# Minibinder mutations against a bacterial inorganic triphosphatase

Target, bacterial inorganic triphosphatase: MTEIERKFLVATFPDGELHAVPLRQGYLTTPTDSIELRLRQQGTEYFMTLKSEGGLSRQEYEIQIDVTQFEMLWPATEGRRVEKTRYSGKLPDGQLFELDVFAGHLSPLMLVEVEFLSEDAAQAFIPPPWFGEEVTEDKRYKNKALALSIP

Starting binder: GRKITTIVYATKPDEVDVDVSSEEVDDGKSVKITVKVSRPANVVLMVVDEDGNPVAVGFADSEKTEDGTLTFKYDAKDAKSVTQFVVVLVLN

Computed backbone of the complex, before any changes:
Amino acid sequence: MTEIERKFLVATFPDGELHAVPLRQGYLTTPTDSIELRLRQQGTEYFMTLKSEGGLSRQEYEIQIDVTQFEMLWPATEGRRVEKTRYSGKLPDGQLFELDVFAGHLSPLMLVEVEFLSEDAAQAFIPPPWFGEEVTEDKRYKNKALALSIP
Amino acid sequence: GRKITTIVYATKPDEVDVDVSSEEVDDGKSVKITVKVSRPANVVLMVVDEDGNPVAVGFADSEKTEDGTLTFKYDAKDAKSVTQFVVVLVLN
């Protein structure tokens, strides 16, 4: 399934009831390493992902791990982390959104994403006033770039 | 027999020596993998099949052993499809 999404900075935190999930992502490896090893927490679920050496033929392995295993490895991600709270909500027109409030060295960054069923819906979407500048194509706001950014 | 490749990654590779071996145990019903490390590390083992899927995962803290020797075991019904042991050493 192809994702069609638009991403924006956030001008003001919205009113209303939001469902919050903690997210933590951190890299055990650096950009100069031949592999990529990453930890990810999503709520109460924890994962580890390995991308092997090999360019276009890179192998990707993802496994689910438990909280004890995650916390055992997490200290080694220091300096290469994205920590955020993800709020899920619904716009007045029924459109679903995910609002990420970043912590740590990324604070006070906030980003909001909206996913669409079609290109036409995405193009027709009118951001509400609390959305800021659109950054959909700005690679600086991808999680890996944020995790590796120097404060 | 079938060849199994062992791949070792470490967060600080110049600071650790590692030895990895394996043997069939329990009358061929299980495979034991032994990892010995020269300094304290958190060790993650992924056992990977021919399709690239992890079929078994082990975690251990080498500080909880007297000599830095860690043992992992997995069910041999998955052994015929296994092509890789991926060993990751996470040093603090």
């Amino acid at each position: 399934m192809t994702e069609i999404e638009r991403k924006f900075l956030v001008a003001t935190f919205p009113d209303g009831e939001l469902h919050a999930v903690p997210l933590r992502q951190g890299y055990l490896t650096t950009p100069t390493d031949s592999i990529e090893l990453r930890l990810r927490q999503q709520g109460t679920e924890y994962f580890m992902t390995l991308k092997s050496e090999g360019g276009l033929s890179r192998q990707e392995y993802e496994i689910q791990i438990d909280v004890t295993q995650f916390e055992m490895l997490w200290p080694a991600t220091e300096g290469r982390r994205v920590e955020k709270t993800r709020y899920s909500g619904k716009l007045p027109d029924g459109q679903l959104f995910e609002l990420d409030v970043f912590a740590g060295h990324l604070s006070p960054l906030m980003l909001v994403e909206v996913e669409f069923l079609s290109e036409d819906a995405a193009q027709a979407f009118i951001p509400p006033p609390w959305f800021g500048e659109e950054v959909t194509e700005d690679k600086r706001y991808k999680n890996k770039a944020l995790a590796l950014s120097i404060p | 027999g079938r060849k199994i490749t062992t791949i070792v990654y470490a967060t600080k590779p110049d600071e650790v020596d590692v030895d990895v071996s394996s043997e069939e145990v329990d009358d061929g019903k299980s495979v034991k993998i032994t990892v010995k490390v020269s300094r304290p590390a958190n060790v993650v083992l992924m056992v990977v099949d021919e399709d690239g899927n992890p079929v078994a995962v082990g975690f251990a803290d080498s500080e909880k052993t007297e000599d830095g020797t860690l043992t992992f075991k997995y069910d041999a019904k998955d052994a015929k499809s296994v092509t890789q042991f991926v060993v990751v050493l996470v040093l603090n």

All structures and binding outcomes described here were computed predictions, not measurements.

## Step 1: Tyr9 to Gln, Asn42 to His, Pro54 to Ile

These binder mutations were expected to hurt badly against the starting design, the first reference. Tyr9 had rested on target Ile35 and Leu50, Asn42 on target Leu73, and Pro54 on target Ile63. The variant could not be placed reliably, so lost aromatic packing was only one possible cause.

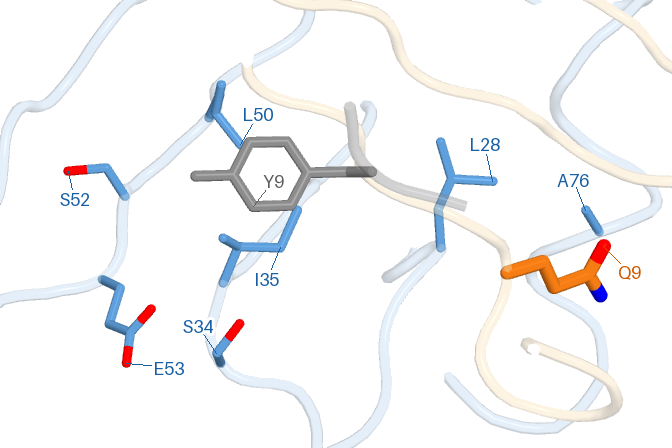
Binder Tyr9 to Gln, overlaid on the earlier pose near target Ile35 and Leu50 (old side chain gray, new orange, target blue). Each close-up shows one of several predicted models, with close polar atoms joined by dashes; the text goes by what most predictions agree on, which may be fewer bonds.

## Step 2: Tyr9 to Ile, Phe59 to Leu, Leu91 to Arg

This set was expected to hurt. Phe59 had covered target Ile65, Gln69, Met72 and Leu73, while Leu91 had no stable partner. Two rings left the interface together, but without a trustworthy pose neither could be blamed.

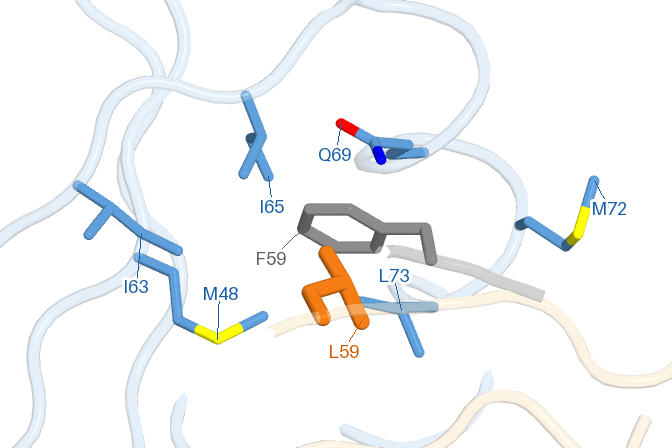
Binder Phe59 to Leu beside target Ile65, Gln69, Met72 and Leu73.

## Step 3: Thr11 to Leu, Met46 to Lys, Val90 to Tyr

Predicted binding fell sharply, and no convincing complex formed. Thr11 had grazed target Leu28, Val90 had met target Leu28 and Leu73, and Met46 had lain against target Leu50, Tyr61 and Ile63. Burying lysine's charge in that greasy patch was probably costly.

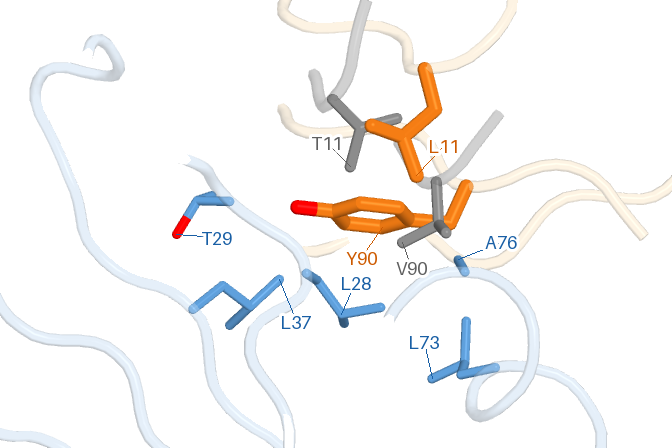
Binder Val90 to Tyr and Thr11 to Leu near target Leu28 and Leu73.

## Step 4: Thr11 to Trp, Asn42 to Val, Val90 to Leu

Together these were expected to hurt severely. The original side chains had faced target Leu28 and Leu73. Greater hydrophobicity might seem to suit those leucines, but the pose became uncertain and left the loss unexplained.

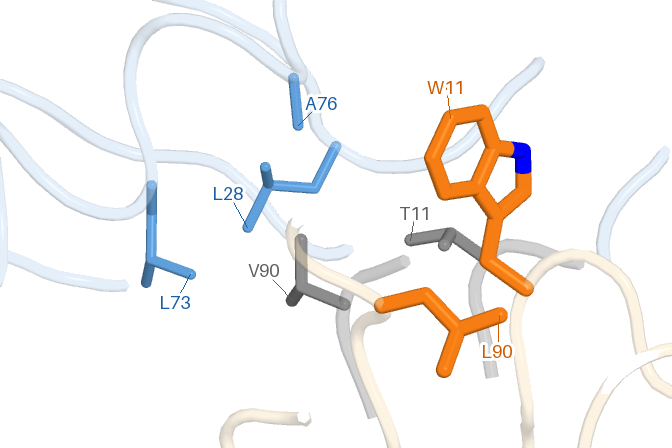
Binder Thr11 to Trp and Val90 to Leu with target Leu28, Leu73 and Ala76.

## Step 5: Thr11 to Asp, Pro54 to Ile, Val57 to Ile

A large loss of binding was predicted. Pro54 and Val57 had both leaned on target Ile63, and the new contacts could not be established. Removing proline may have loosened its loop, though this was not tested alone.

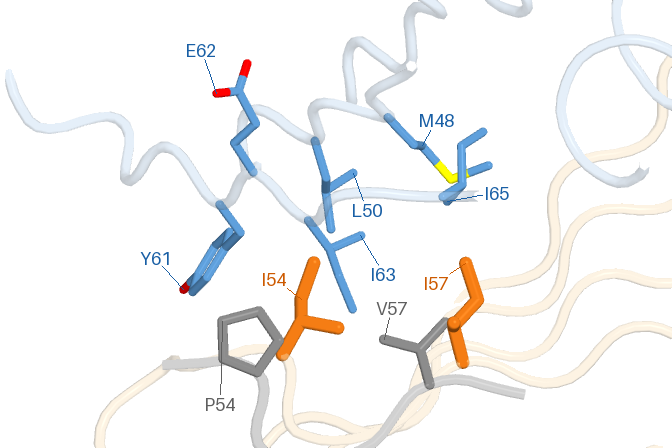
Binder Pro54 to Ile and Val57 to Ile around target Ile63.

## Step 6: Thr11 to Ile, Met46 to Glu, Phe59 to Tyr

The combination was expected to hurt, and it gave no dependable pose. Like lysine earlier, glutamate probably made a poor substitute for methionine against the largely nonpolar surface of target Leu50, Tyr61 and Ile63.

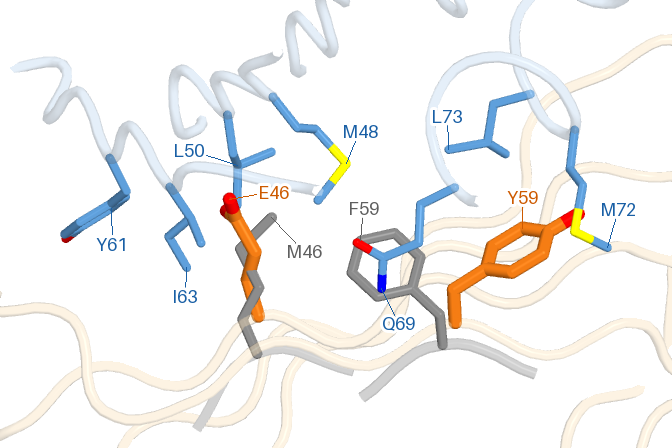
Binder Phe59 to Tyr and Met46 to Glu with target Leu50, Tyr61 and Met72.

## Step 7: Asn42 to Glu, Val48 to Ala, Phe59 to Leu

Binding was expected to suffer. Glu42 still reached target Leu73, but Ala48 only brushed target Tyr61. Leu59 kept target Gln69 and Met72 while giving up Ile65 and Leu73. Thinner packing at both spots plausibly explained the decline.

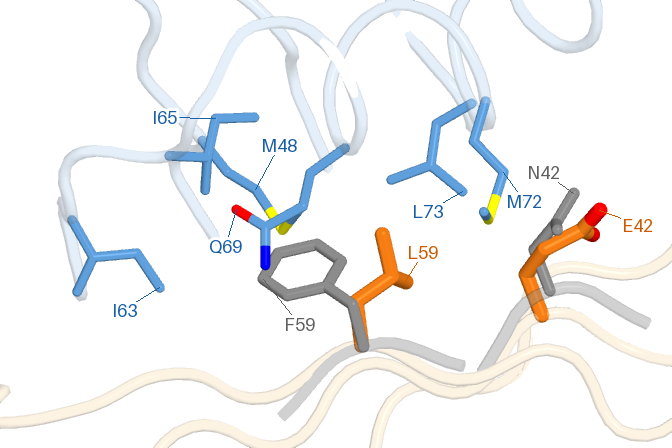
Binder Phe59 to Leu and Asn42 to Glu beside target Gln69, Met72 and Leu73.

## Step 8: Val44 to Arg, Phe59 to Tyr, Leu91 to Tyr

These mutations were expected to hurt greatly. Val44 had sat against target Met48, where a long, charged arginine seemed ill suited. With no reliable complex to inspect, that remained an inference.

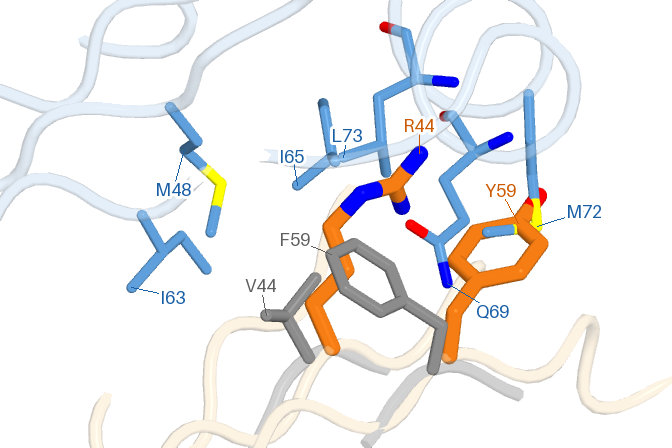
Binder Phe59 to Tyr and Val44 to Arg, overlaid on the earlier pose near target Met48 and Met72.

## Step 9: Thr11 to Tyr, Asn42 to Arg, Gln84 to Val

The predicted effect was strongly harmful, and the binder's placement was unresolved. Valine could not reproduce Gln84's hydrogen bond to target Tyr61, but extra bulk near target Leu28 and Leu73 could also have been responsible.

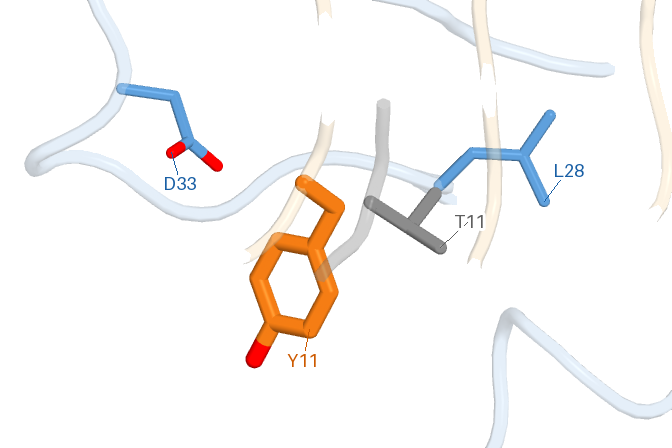
Binder Thr11 to Tyr with target Leu28 and Asp33.

## Step 10: Tyr9 to Asn, Val48 to Leu, Val86 to Leu

This trio was expected to hurt badly, and no credible pose emerged. Val48 had contacted target Tyr61, and Val86 had skimmed target Leu50. Small, polar asparagine probably could not replace Tyr9's ring on target Ile35 and Leu50.

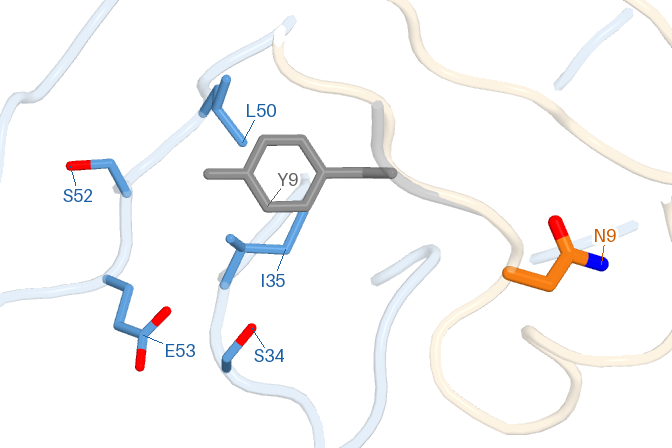
Binder Tyr9 to Asn, overlaid on the earlier pose near target Ile35 and Leu50.

## Step 11: Val55 to Ile, Ala60 to Gly, Asp61 to Asn

These fifth-strand mutations were expected to help, and the variant became the reference. None of the three positions had held a steady contact, and now only Ile55 grazed target Ile63. Elsewhere, binder Ala10 gained a backbone hydrogen bond to target Ser34, and binder Thr11 met target Asp33 and Ile35, while binder Val48 and Gln84 let go of target Tyr61. The benefit may therefore have come indirectly, through a resettling of the binder.

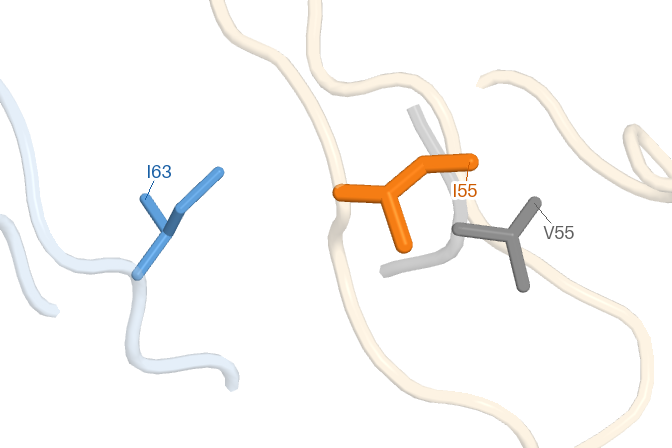
Binder Val55 to Ile beside target Ile63.

## Step 12: Ala10 to Leu, Met46 to Val, Val88 to Phe

Against the new reference, these were expected to hurt severely. Leu10 kept the backbone bond, and Phe88 spread from target Leu50 onto Ile35, Leu37, Lys51 and Tyr61. However, Val46 lost target Met48 and Tyr61, keeping only Leu50, and binder Tyr9 and Val57 each lost a contact. The added ring apparently could not compensate, and may have displaced its neighbours.

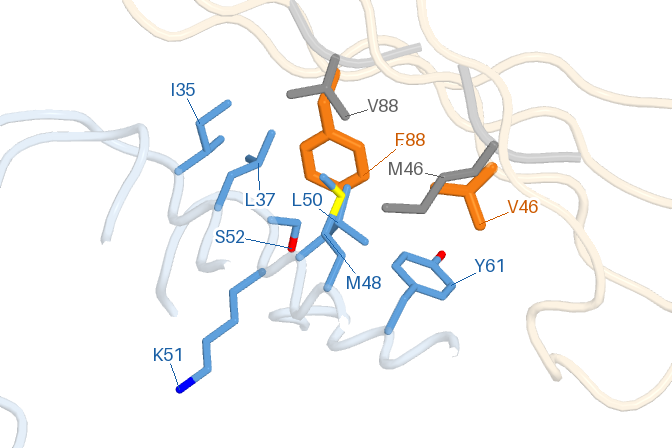
Binder Val88 to Phe and Met46 to Val with target Met48, Leu50 and Tyr61.

## Step 13: Phe59 to Val, Asn61 to Asp, Lys73 to Thr

Predicted binding improved, and all three were carried forward. Val59 added target Gln69 to the Met72 and Leu73 that phenylalanine had touched. The restored Asp61 brushed target Met72, while binder Thr73 made no steady contact. Binder Val44, Val48 and Val88 gained target Leu73, Tyr61 and Leu37 respectively, although the bond to target Ser34 was among the contacts lost. Valine, which favors strands, may have seated better against the target helix.

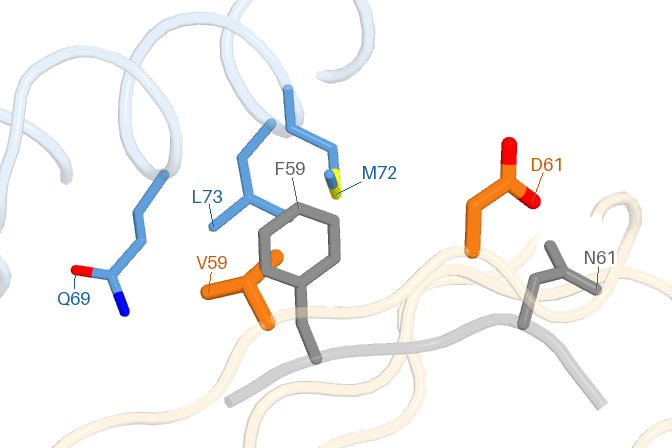
Binder Phe59 to Val and Asn61 to Asp with target Gln69, Met72 and Leu73.

## Step 14: Met46 to Val, Pro54 to Val, Gln84 to Val

The three valines were expected to hurt. Val54 preserved proline's partners, but Val46 traded target Met48 and Tyr61 for Ile63. Val84 lacked the bond to target Tyr61 that glutamine had regained, and binder Val57 lost its backbone bond to target Gln69. Methionine's flexible reach again seemed hard to replace.

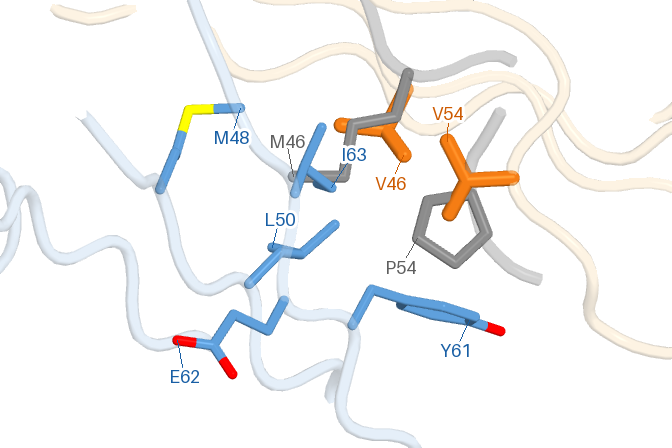
Binder Met46 to Val and Pro54 to Val near target Leu50, Tyr61 and Ile63.

## Step 15: Ile55 to Leu, Gly60 to Trp, Gln84 to Phe

This set was expected to help and became the reference. The mutated residues explained little directly: Leu55 and Trp60, like their predecessors, only grazed target Ile63 and Met72, and Phe84 gave up the bond to target Tyr61. Binder Tyr9, however, gained packing and a hydrogen bond with target Asp33, and binder Val44 reached target Leu37. On the binder's seventh strand, Val88 and Val90 lost contacts, and Phe85, Val87 and Leu89 now faced the target, suggesting that the strand had rearranged.

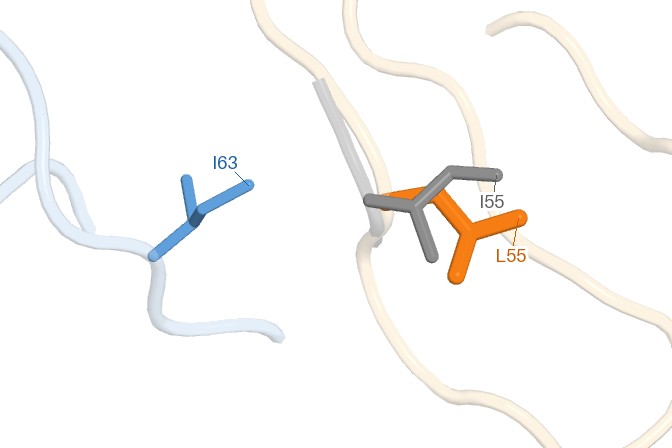
Binder Ile55 to Leu beside target Ile63.

## Step 16: Tyr9 to Asn, Phe85 to Ile, Leu89 to Trp

A steep drop in binding was predicted. Ile85 retained target Leu50 and Tyr61, but Asn9 lost target Asp33, keeping only Ile35, and Trp89 exchanged target Leu37 for Leu73. Binder Asn42, Met46 and Val57 also shed contacts, suggesting a disturbance across the sheet.

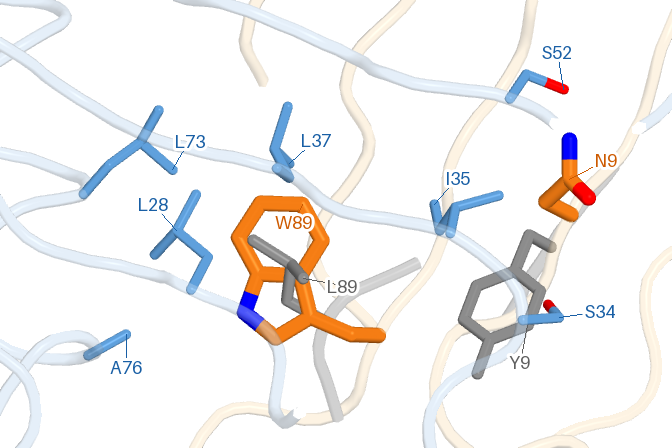
Binder Tyr9 to Asn and Leu89 to Trp with target Ile35, Leu37 and Leu73.

## Step 17: Thr11 to Ile, Phe85 to Tyr, Leu89 to Phe

These were expected to make little difference and were not kept. Ile11 settled on target Leu28 and Thr29, and Tyr85 added a hydrogen bond to target Tyr61. Phe89 left target Leu28 and Leu37 for Leu73 and Ala76, while binder Asn42 lost target Leu73. Gains and losses may have cancelled.

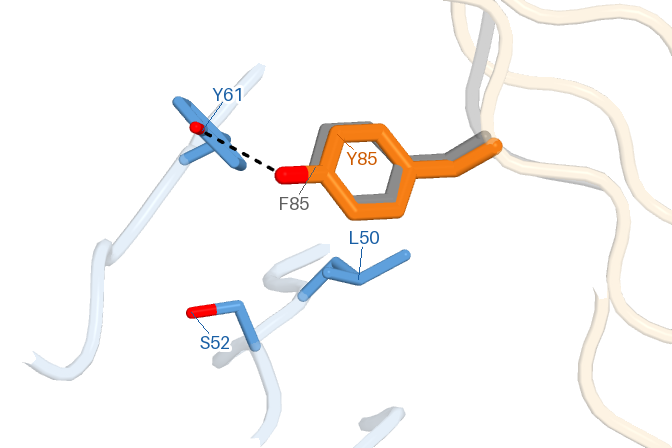
Binder Phe85 to Tyr with target Leu50, Ser52 and Tyr61.

## Step 18: Tyr9 to Trp, Asp61 to Leu, Phe85 to Leu

Predicted binding was essentially unchanged, so the reference stood. Trp9 lost target Asp33 but covered Ile35, Leu50 and Ser52, perhaps replacing a hydrogen bond with broader packing. Leu61 engaged target Met72 and Leu85 kept phenylalanine's partners, while binder Met46 lost target Met48 and Leu50.

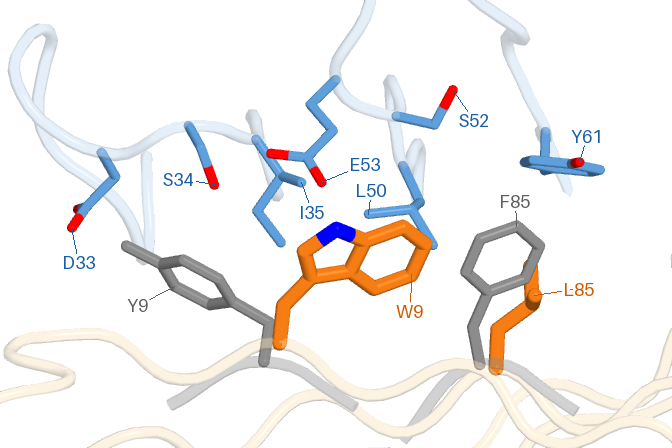
Binder Tyr9 to Trp and Phe85 to Leu with target Ile35, Leu50 and Tyr61.

## The final design: Val55 to Leu, Phe59 to Val, Ala60 to Trp, Lys73 to Thr, Gln84 to Phe

The best design came from step 15 and was predicted to bind far better than the start.

Final sequence: GRKITTIVYATKPDEVDVDVSSEEVDDGKSVKITVKVSRPANVVLMVVDEDGNPLAVGVWDSEKTEDGTLTFTYDAKDAKSVTFFVVVLVLN

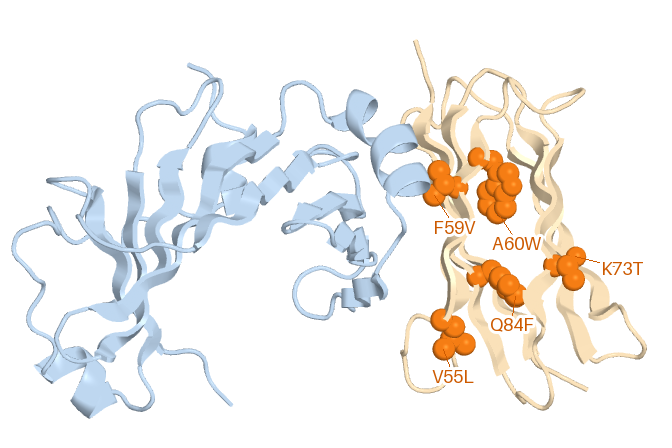
The final complex, with the target pale blue, the binder pale orange and side chains differing from the start as orange spheres.

The predictions favored a largely hydrophobic binder sheet. Binder Val44, Met46, Val48, Pro54, Val57 and Phe85 covered the target strands around Met48, Leu50, Tyr61 and Ile63. Binder Val59 and Asn42 met the target helix bearing Gln69, Met72 and Leu73, supported by a backbone hydrogen bond from binder Val57. Binder Tyr9, Val87 and Leu89 together covered target Leu28, Asp33, Ile35 and Leu37.

Because mutations came in threes, individual preferences remained inferences. On the binder, the predictions favored an aromatic at 9, methionine at 46, proline at 54, valines at 44, 57 and 59, and a sizeable hydrophobic or aromatic residue at 85 and 89. They argued against charges at 44 or 46, shortening 46, and smaller polar residues at 9. Added bulk or extra contacts alone did not reliably improve predicted binding.